# Tuning a minibinder against UPF0201 protein ATG_18270

A lone phenylalanine stands out in this binding site, an oily ring on a surface of strands and loops dominated by polar and charged side chains. The target is UPF0201 protein ATG_18270 from Thermoprotei, and the binder is an 89-residue helical miniprotein. Every structure here is computed, and every statement about binding is a prediction rather than a measurement.

Target sequence: MRLRVEAEVRPTEDLEKVRKAILNIFNIEDFRVVDAGEYRVLVGESGSITSLLKLRELIVRGKIADTARRIIAKNSTERYVSFKINKQAAFAGKLSFVEDDRESSLGPINVFIEARDSKELIDWLAPNTHEKAMMEMPRDL

Starting binder: MKKITISELIKLVEKMIKEAKKLAKSKELSEEQKKAAKDFKNFLKNFLKRSKARAKRYGSGVASEVYQDHADMIEELFEDLLEELKKSQ

The binder meets the target with its second and third helices and the loop between them. Each mutant adds one mutation to the best design so far and is compared with that design.

## 1. N46K

On this prediction, N46K would weaken binding. The binder's Asn46, on helix 2, hydrogen-bonds to the target's Asn75. Lysine still rests against Asn75 but bonds to the backbone of the target's Lys74 instead, and the binder's Phe43 loses touch with the target's Ser82. The longer, charged side chain may fit this spot poorly. Asn46 stays.

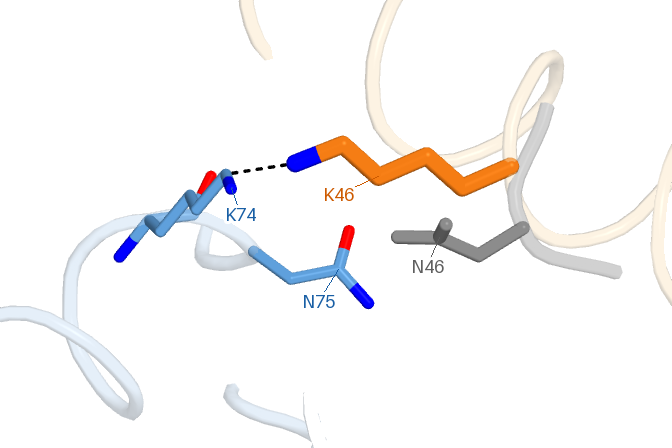
N46K beside the target's Lys74 and Asn75, with the old side chain in gray, the new one in orange and target residues in blue. Dashes in these pictures mark polar contacts in a single prediction; the text counts only contacts that most of the models share.

## 2. D69E

Predicted binding by the D69E mutant surpasses that of the starting design. At this helix 3 position, both aspartate and glutamate lie against the target's Arg4 and form salt bridges with Arg4 and Arg32. Glutamate's extra methylene plausibly lets it reach those arginines more comfortably. The binder's Arg50 also gains a hydrogen bond to the target's Asn110. D69E is carried forward.

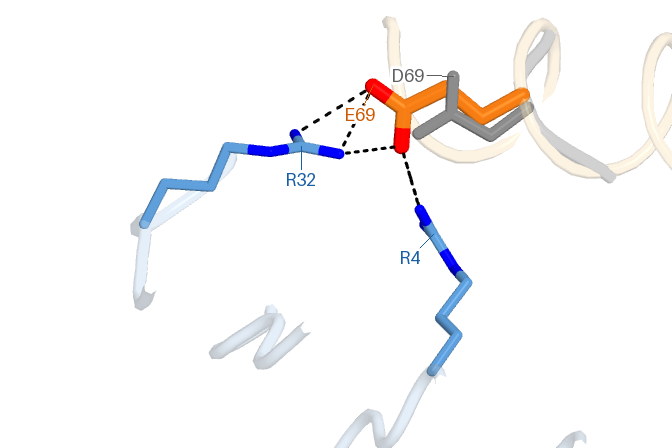
D69E with the target's Arg4 and Arg32.

## 3. E84K

With E84K, the complex is expected to form about as readily as before. The binder's Glu84, on helix 3, sits near the target's negatively charged Glu78, and lysine turns that pairing into a salt bridge. This looks like an easy gain, but an ion pair exposed to water often contributes little, which may be the case here. Glu84 stays.

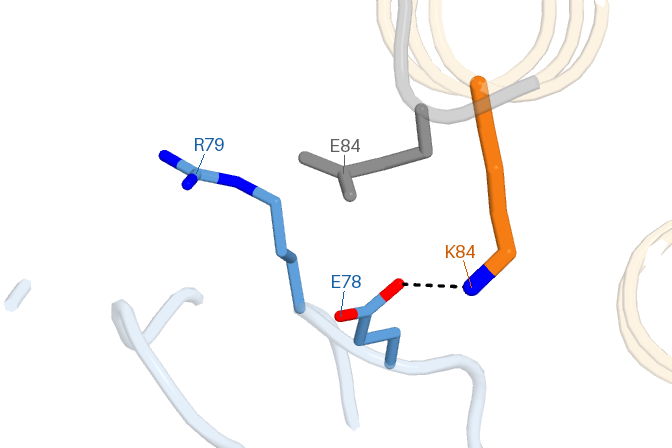
E84K with the target's Glu78 and Arg79.

## 4. N46S

The prediction for N46S is essentially no change in binding. Serine gives up the hydrogen bond to the target's Asn75 and finds no lasting partner. The binder repositions: its Phe43 leaves the target's Asn75 and Ser82, while its Lys35 and Asp39 pick up polar contacts around the target's Thr77 and Glu78. These may compensate, so the Asn75 bond seems dispensable. The mutation is not kept.

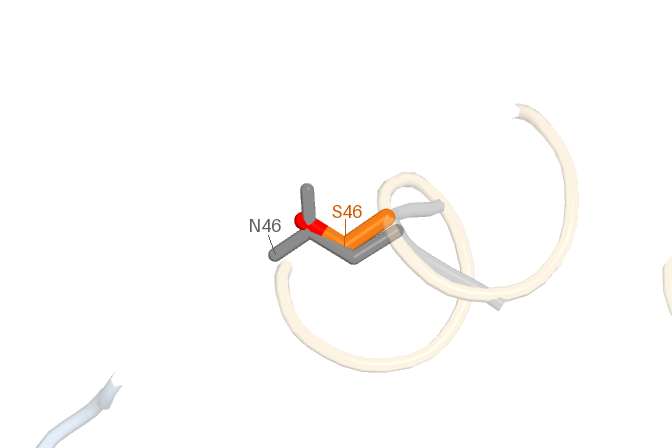
N46S with the old binder laid onto the new pose, and no target residue near enough to draw.

## 5. S64W

In the model, binding by the S64W mutant falls far behind that of the best design so far. The binder's Ser64, in the connecting loop, hydrogen-bonds to the backbone of the target's Asp35. Tryptophan loses that bond and leans on the target's Ala36 and Gly37. The binder also moves, much as it does with N46S, so the lost bond and added bulk are likelier culprits than the movement alone. Ser64 stays.

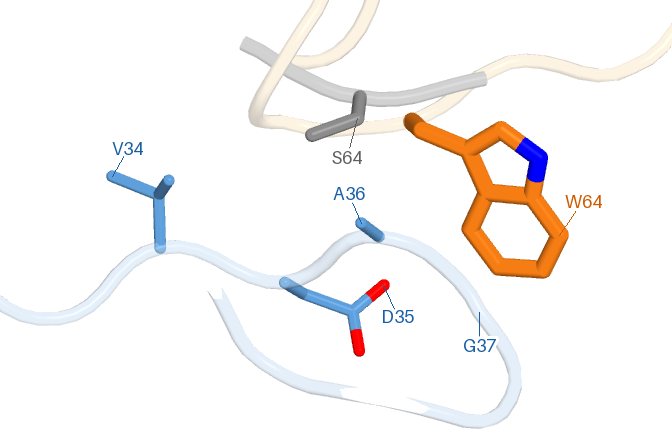
S64W beside the target's Val34, Asp35, Ala36 and Gly37.

## 6. E69R

If the binder takes on E69R, the complex is predicted to form far less readily. Its salt bridges to the target's Arg4 and Arg32 vanish, and a positive charge now sits near the target's Arg2 and Arg4. Trading attraction for repulsion is the natural explanation, and it fits with both acids faring better here. Glu69 stays.

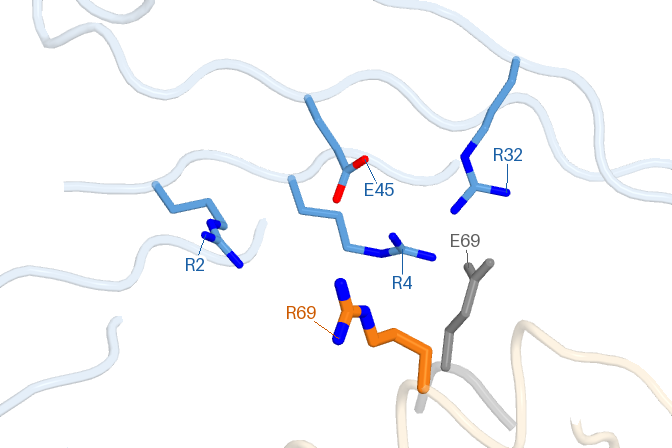
E69R among the target's Arg2, Arg4, Arg32 and Glu45.

## 7. L77N

By this calculation, L77N would leave binding about the same. The binder's Leu77, on helix 3, touches the target's Tyr80, and asparagine keeps that contact while adding a hydrogen bond. Elsewhere, the binder's Arg54 gains a salt bridge to the target's Glu6, and its Arg50 swaps the target's Asn110 for Ser82. The gains may just offset the loss of a hydrophobic side chain. Leu77 remains for now.

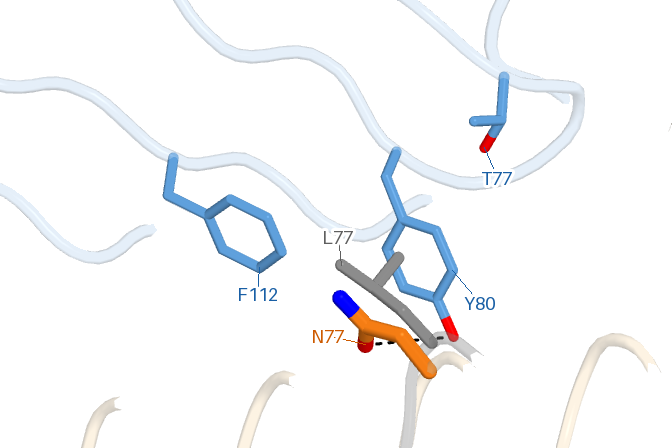
L77N with the target's Thr77, Tyr80 and Phe112.

## 8. F47Y

Computed binding by the F47Y mutant trails that of the best design so far. The binder's Phe47, on helix 2, meets the target's distinctive Phe112, whereas tyrosine holds no consistent contact with the target. The binder's Asn46 also loses its packing against the target's Asn75. Perhaps the added hydroxyl makes the ring too long to settle in place. Phe47 stays.

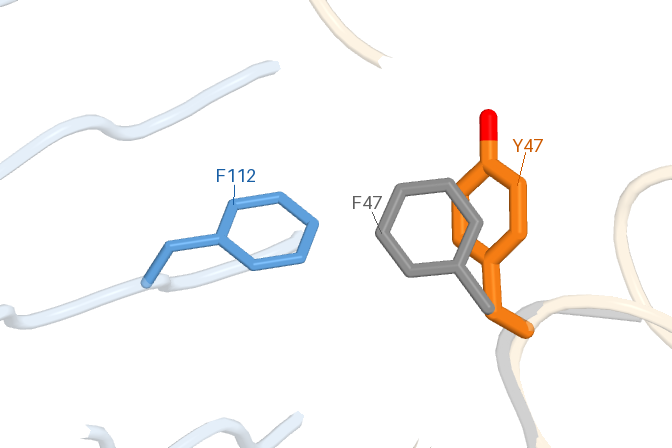
F47Y next to the target's Phe112.

## 9. Y67G

With Y67G, the modelled complex forms much less readily. The binder's Tyr67, early in helix 3, hydrogen-bonds to the target's Tyr39, and glycine offers nothing in its place. The bond from the binder's Ser64 to the target's Asp35 backbone goes too. Glycine also tends to destabilize helices, so this whole corner may loosen. Tyr67 stays.

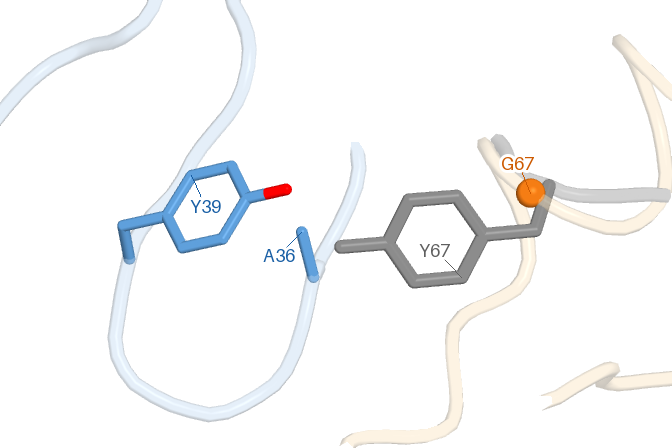
Y67G with the target's Ala36 and Tyr39.

## 10. F43L

On this prediction, F43L would make little difference to binding. The binder's Phe43, on helix 2, spreads across the target's Asn75, Tyr80 and Ser82, while leucine reaches only Asn75. The contacts don't explain why the smaller footprint costs so little, but an aromatic ring seems optional here. The mutation is not kept.

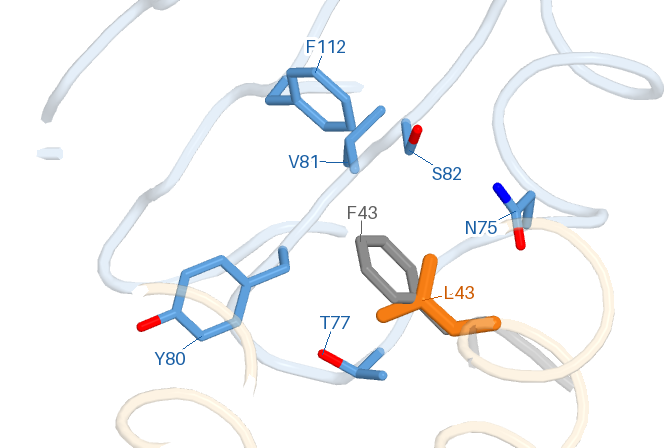
F43L with target residues including Asn75, Tyr80 and Ser82.

## 11. K87R

Predicted binding by the K87R mutant resembles that of the best design so far. The binder's Lys87, at the end of helix 3, is near the target's similarly charged Arg79, while arginine makes no persistent contact. The binder settles differently, exchanging contacts at the target's Asn75 and Ser82 for others at Thr77 and Glu78, apparently an even trade. Lys87 stays.

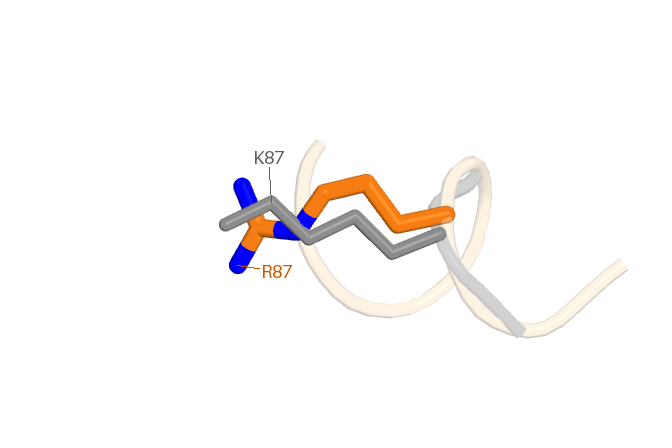
K87R with the old binder superimposed on the new pose, and no target residue within drawing range.

## 12. L77V

Once the binder carries L77V, the complex is expected to form more readily. Valine touches the target's Tyr80, as leucine does, so the visible changes lie elsewhere. The binder's Arg54 gains a salt bridge to the target's Glu6, and its Arg57 gains one to Glu8. The binder's Asp80 also moves clear of the target's Glu114. A shorter side chain that is still hydrophobic may let the helices seat better. L77V is carried forward.

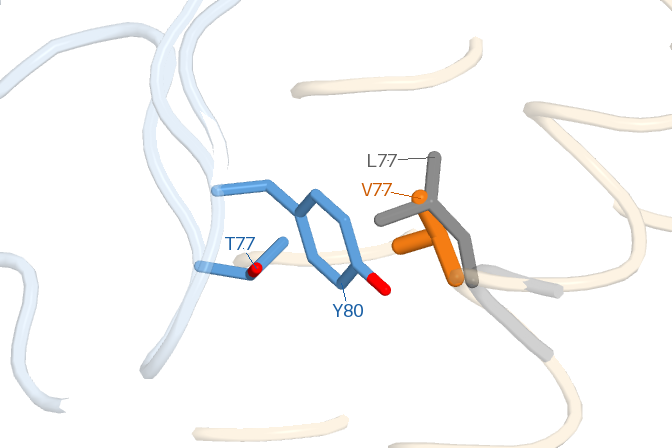
L77V with the target's Thr77 and Tyr80.

## 13. N42R

According to the model, N42R would leave binding roughly unchanged. The binder's Asn42, on helix 2, only grazes the target's Asn75. Arginine extends to lie against the target's Lys74 and hydrogen-bond to its backbone. Pinning down a flexible side chain at the rim may cost about what the bond returns. Asn42 stays.

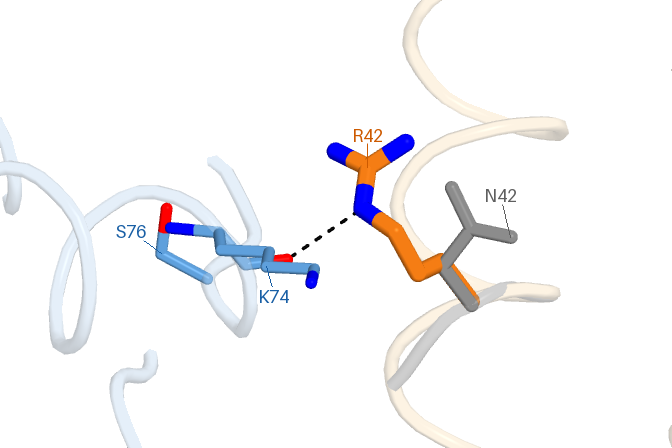
N42R with the target's Lys74 and Ser76.

## 14. R50I

In the prediction, the R50I mutant binds more strongly than the best design so far. The binder's Arg50, on helix 2, rests against the target's Asn110. Isoleucine keeps that contact and also reaches the target's Phe112, while the binder's Asn46 gains a hydrogen bond to the target's Ser82. Covering an aromatic ring with a compact hydrocarbon probably suits this patch better than holding a charge there. R50I is carried forward.

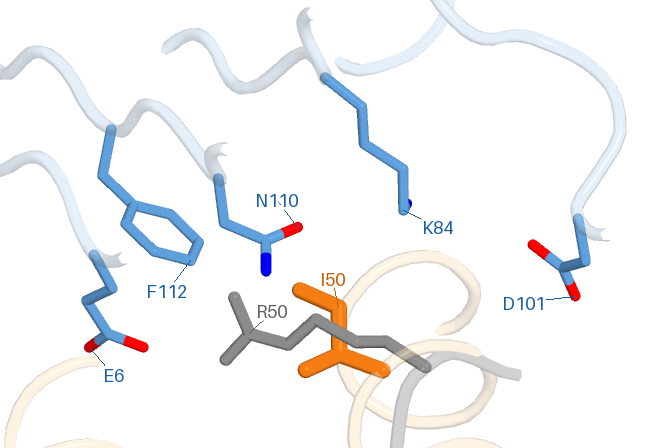
R50I among target residues including Lys84, Asn110 and Phe112.

## 15. V77L

If V77L restores the original leucine, the complex is predicted to form less readily. Both side chains touch the target's Tyr80. With leucine, however, the binder's Asp80 loses contact with that ring and again approaches the target's negative Glu114. New contacts from the binder's Phe43 to the target's Asn75 and Ser76 apparently don't compensate. The preference for valine holds with Ile50 present, and Val77 stays.

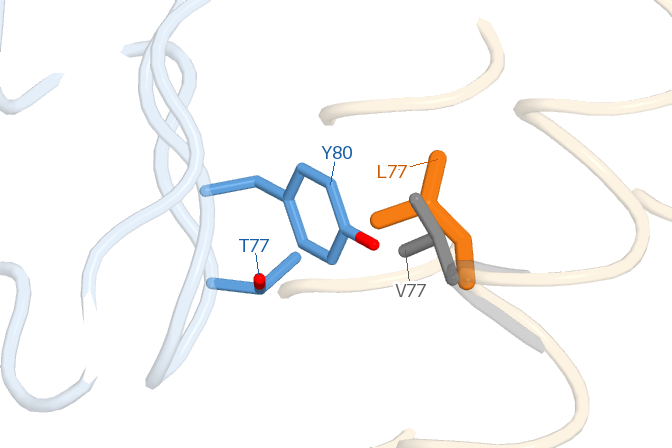
V77L with the target's Thr77 and Tyr80.

## 16. N42R

Tried with Ile50 in place, N42R is again predicted to make no real difference to binding. The binder's Asn42 merely brushes the target's Lys74 and Asn75, and arginine once more bonds to the Lys74 backbone. The repeat suggests this peripheral bond is worth little. Asn42 stays.

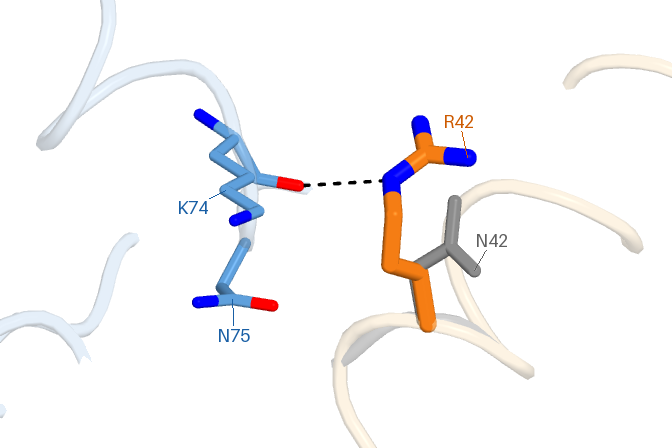
N42R with the target's Lys74 and Asn75.

## 17. R57K

Modelled binding by the R57K mutant is on a par with that of the best design so far. The binder's Arg57, on helix 2, pairs with the target's Glu8 but lies near its positive Arg10. Lysine keeps the Glu8 salt bridge, avoids Arg10, adds a bridge to the target's Glu103 and touches its Ser105. The extra contacts bring no clear benefit, perhaps because either residue supplies the useful charge. Arg57 stays.

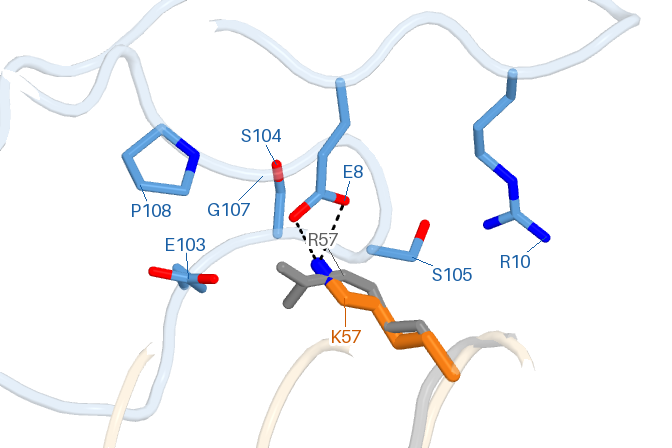
R57K with target residues including Glu8, Arg10, Glu103 and Ser105.

## 18. F47H

With F47H, the complex is expected to form about as readily as before. Histidine preserves the binder's contact with the target's Phe112, and only small packing changes occur elsewhere. Since tyrosine loses that contact, ring size may matter more than polarity, although the two are tested in different backgrounds. Phe47 stays.

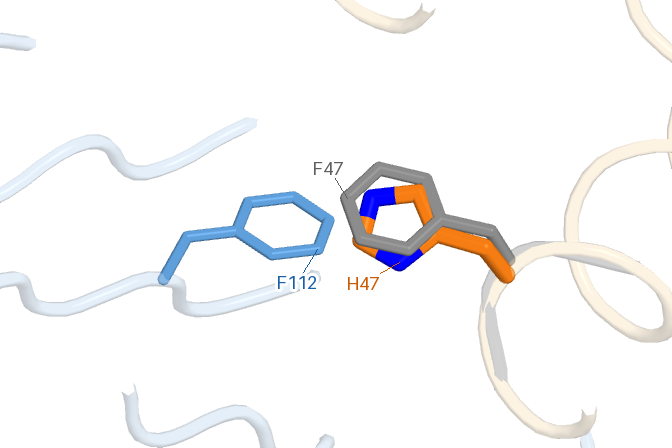
F47H next to the target's Phe112.

## The resulting design

The best design overall is mutant 14, which combines D69E, L77V and R50I. It is predicted to bind far better than the starting design, and its interface is modelled with confidence.

Final binder: MKKITISELIKLVEKMIKEAKKLAKSKELSEEQKKAAKDFKNFLKNFLKISKARAKRYGSGVASEVYQEHADMIEEVFEDLLEELKKSQ

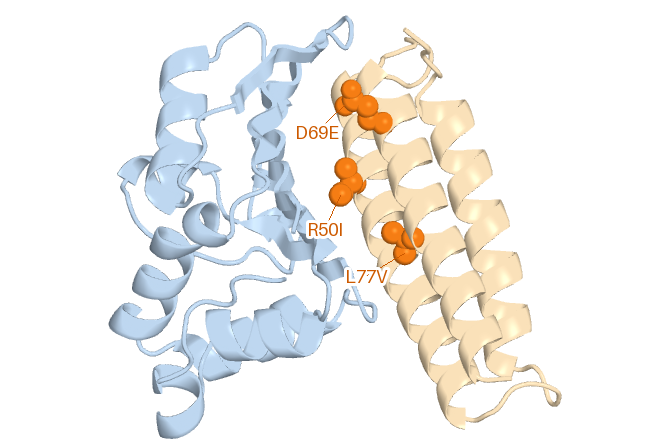
The whole final complex, with the target in pale blue, the binder in pale orange and the side chains that differ from the start as orange spheres.

## What this target wants from a binder

The predictions favor an acid at binder position 69, preferably glutamate, facing the target's Arg4 and Arg32. Around the target's Phe112, they favor hydrophobic isoleucine at binder position 50 and a ring no larger than phenylalanine at 47. Against the target's Tyr80, valine at binder position 77 is preferred to leucine.

They also favor keeping the binder's Ser64 and Tyr67, which hydrogen-bond to the target's Asp35 backbone and Tyr39, respectively. The binder's Arg54, Tyr58 and His70 engage the target's Glu6 and Glu8 in the final model, but they are never mutated, so their importance is untested. Either arginine or lysine serves at binder position 57.

The things to avoid in the binder are a positive charge at 69, bulk at 64, glycine at 67 and, less severely, tyrosine at 47 or lysine at 46. Extra polar contacts from binder positions 42 and 84 bring no clear predicted gain, so a new hydrogen bond or salt bridge is not enough reason to keep a mutation.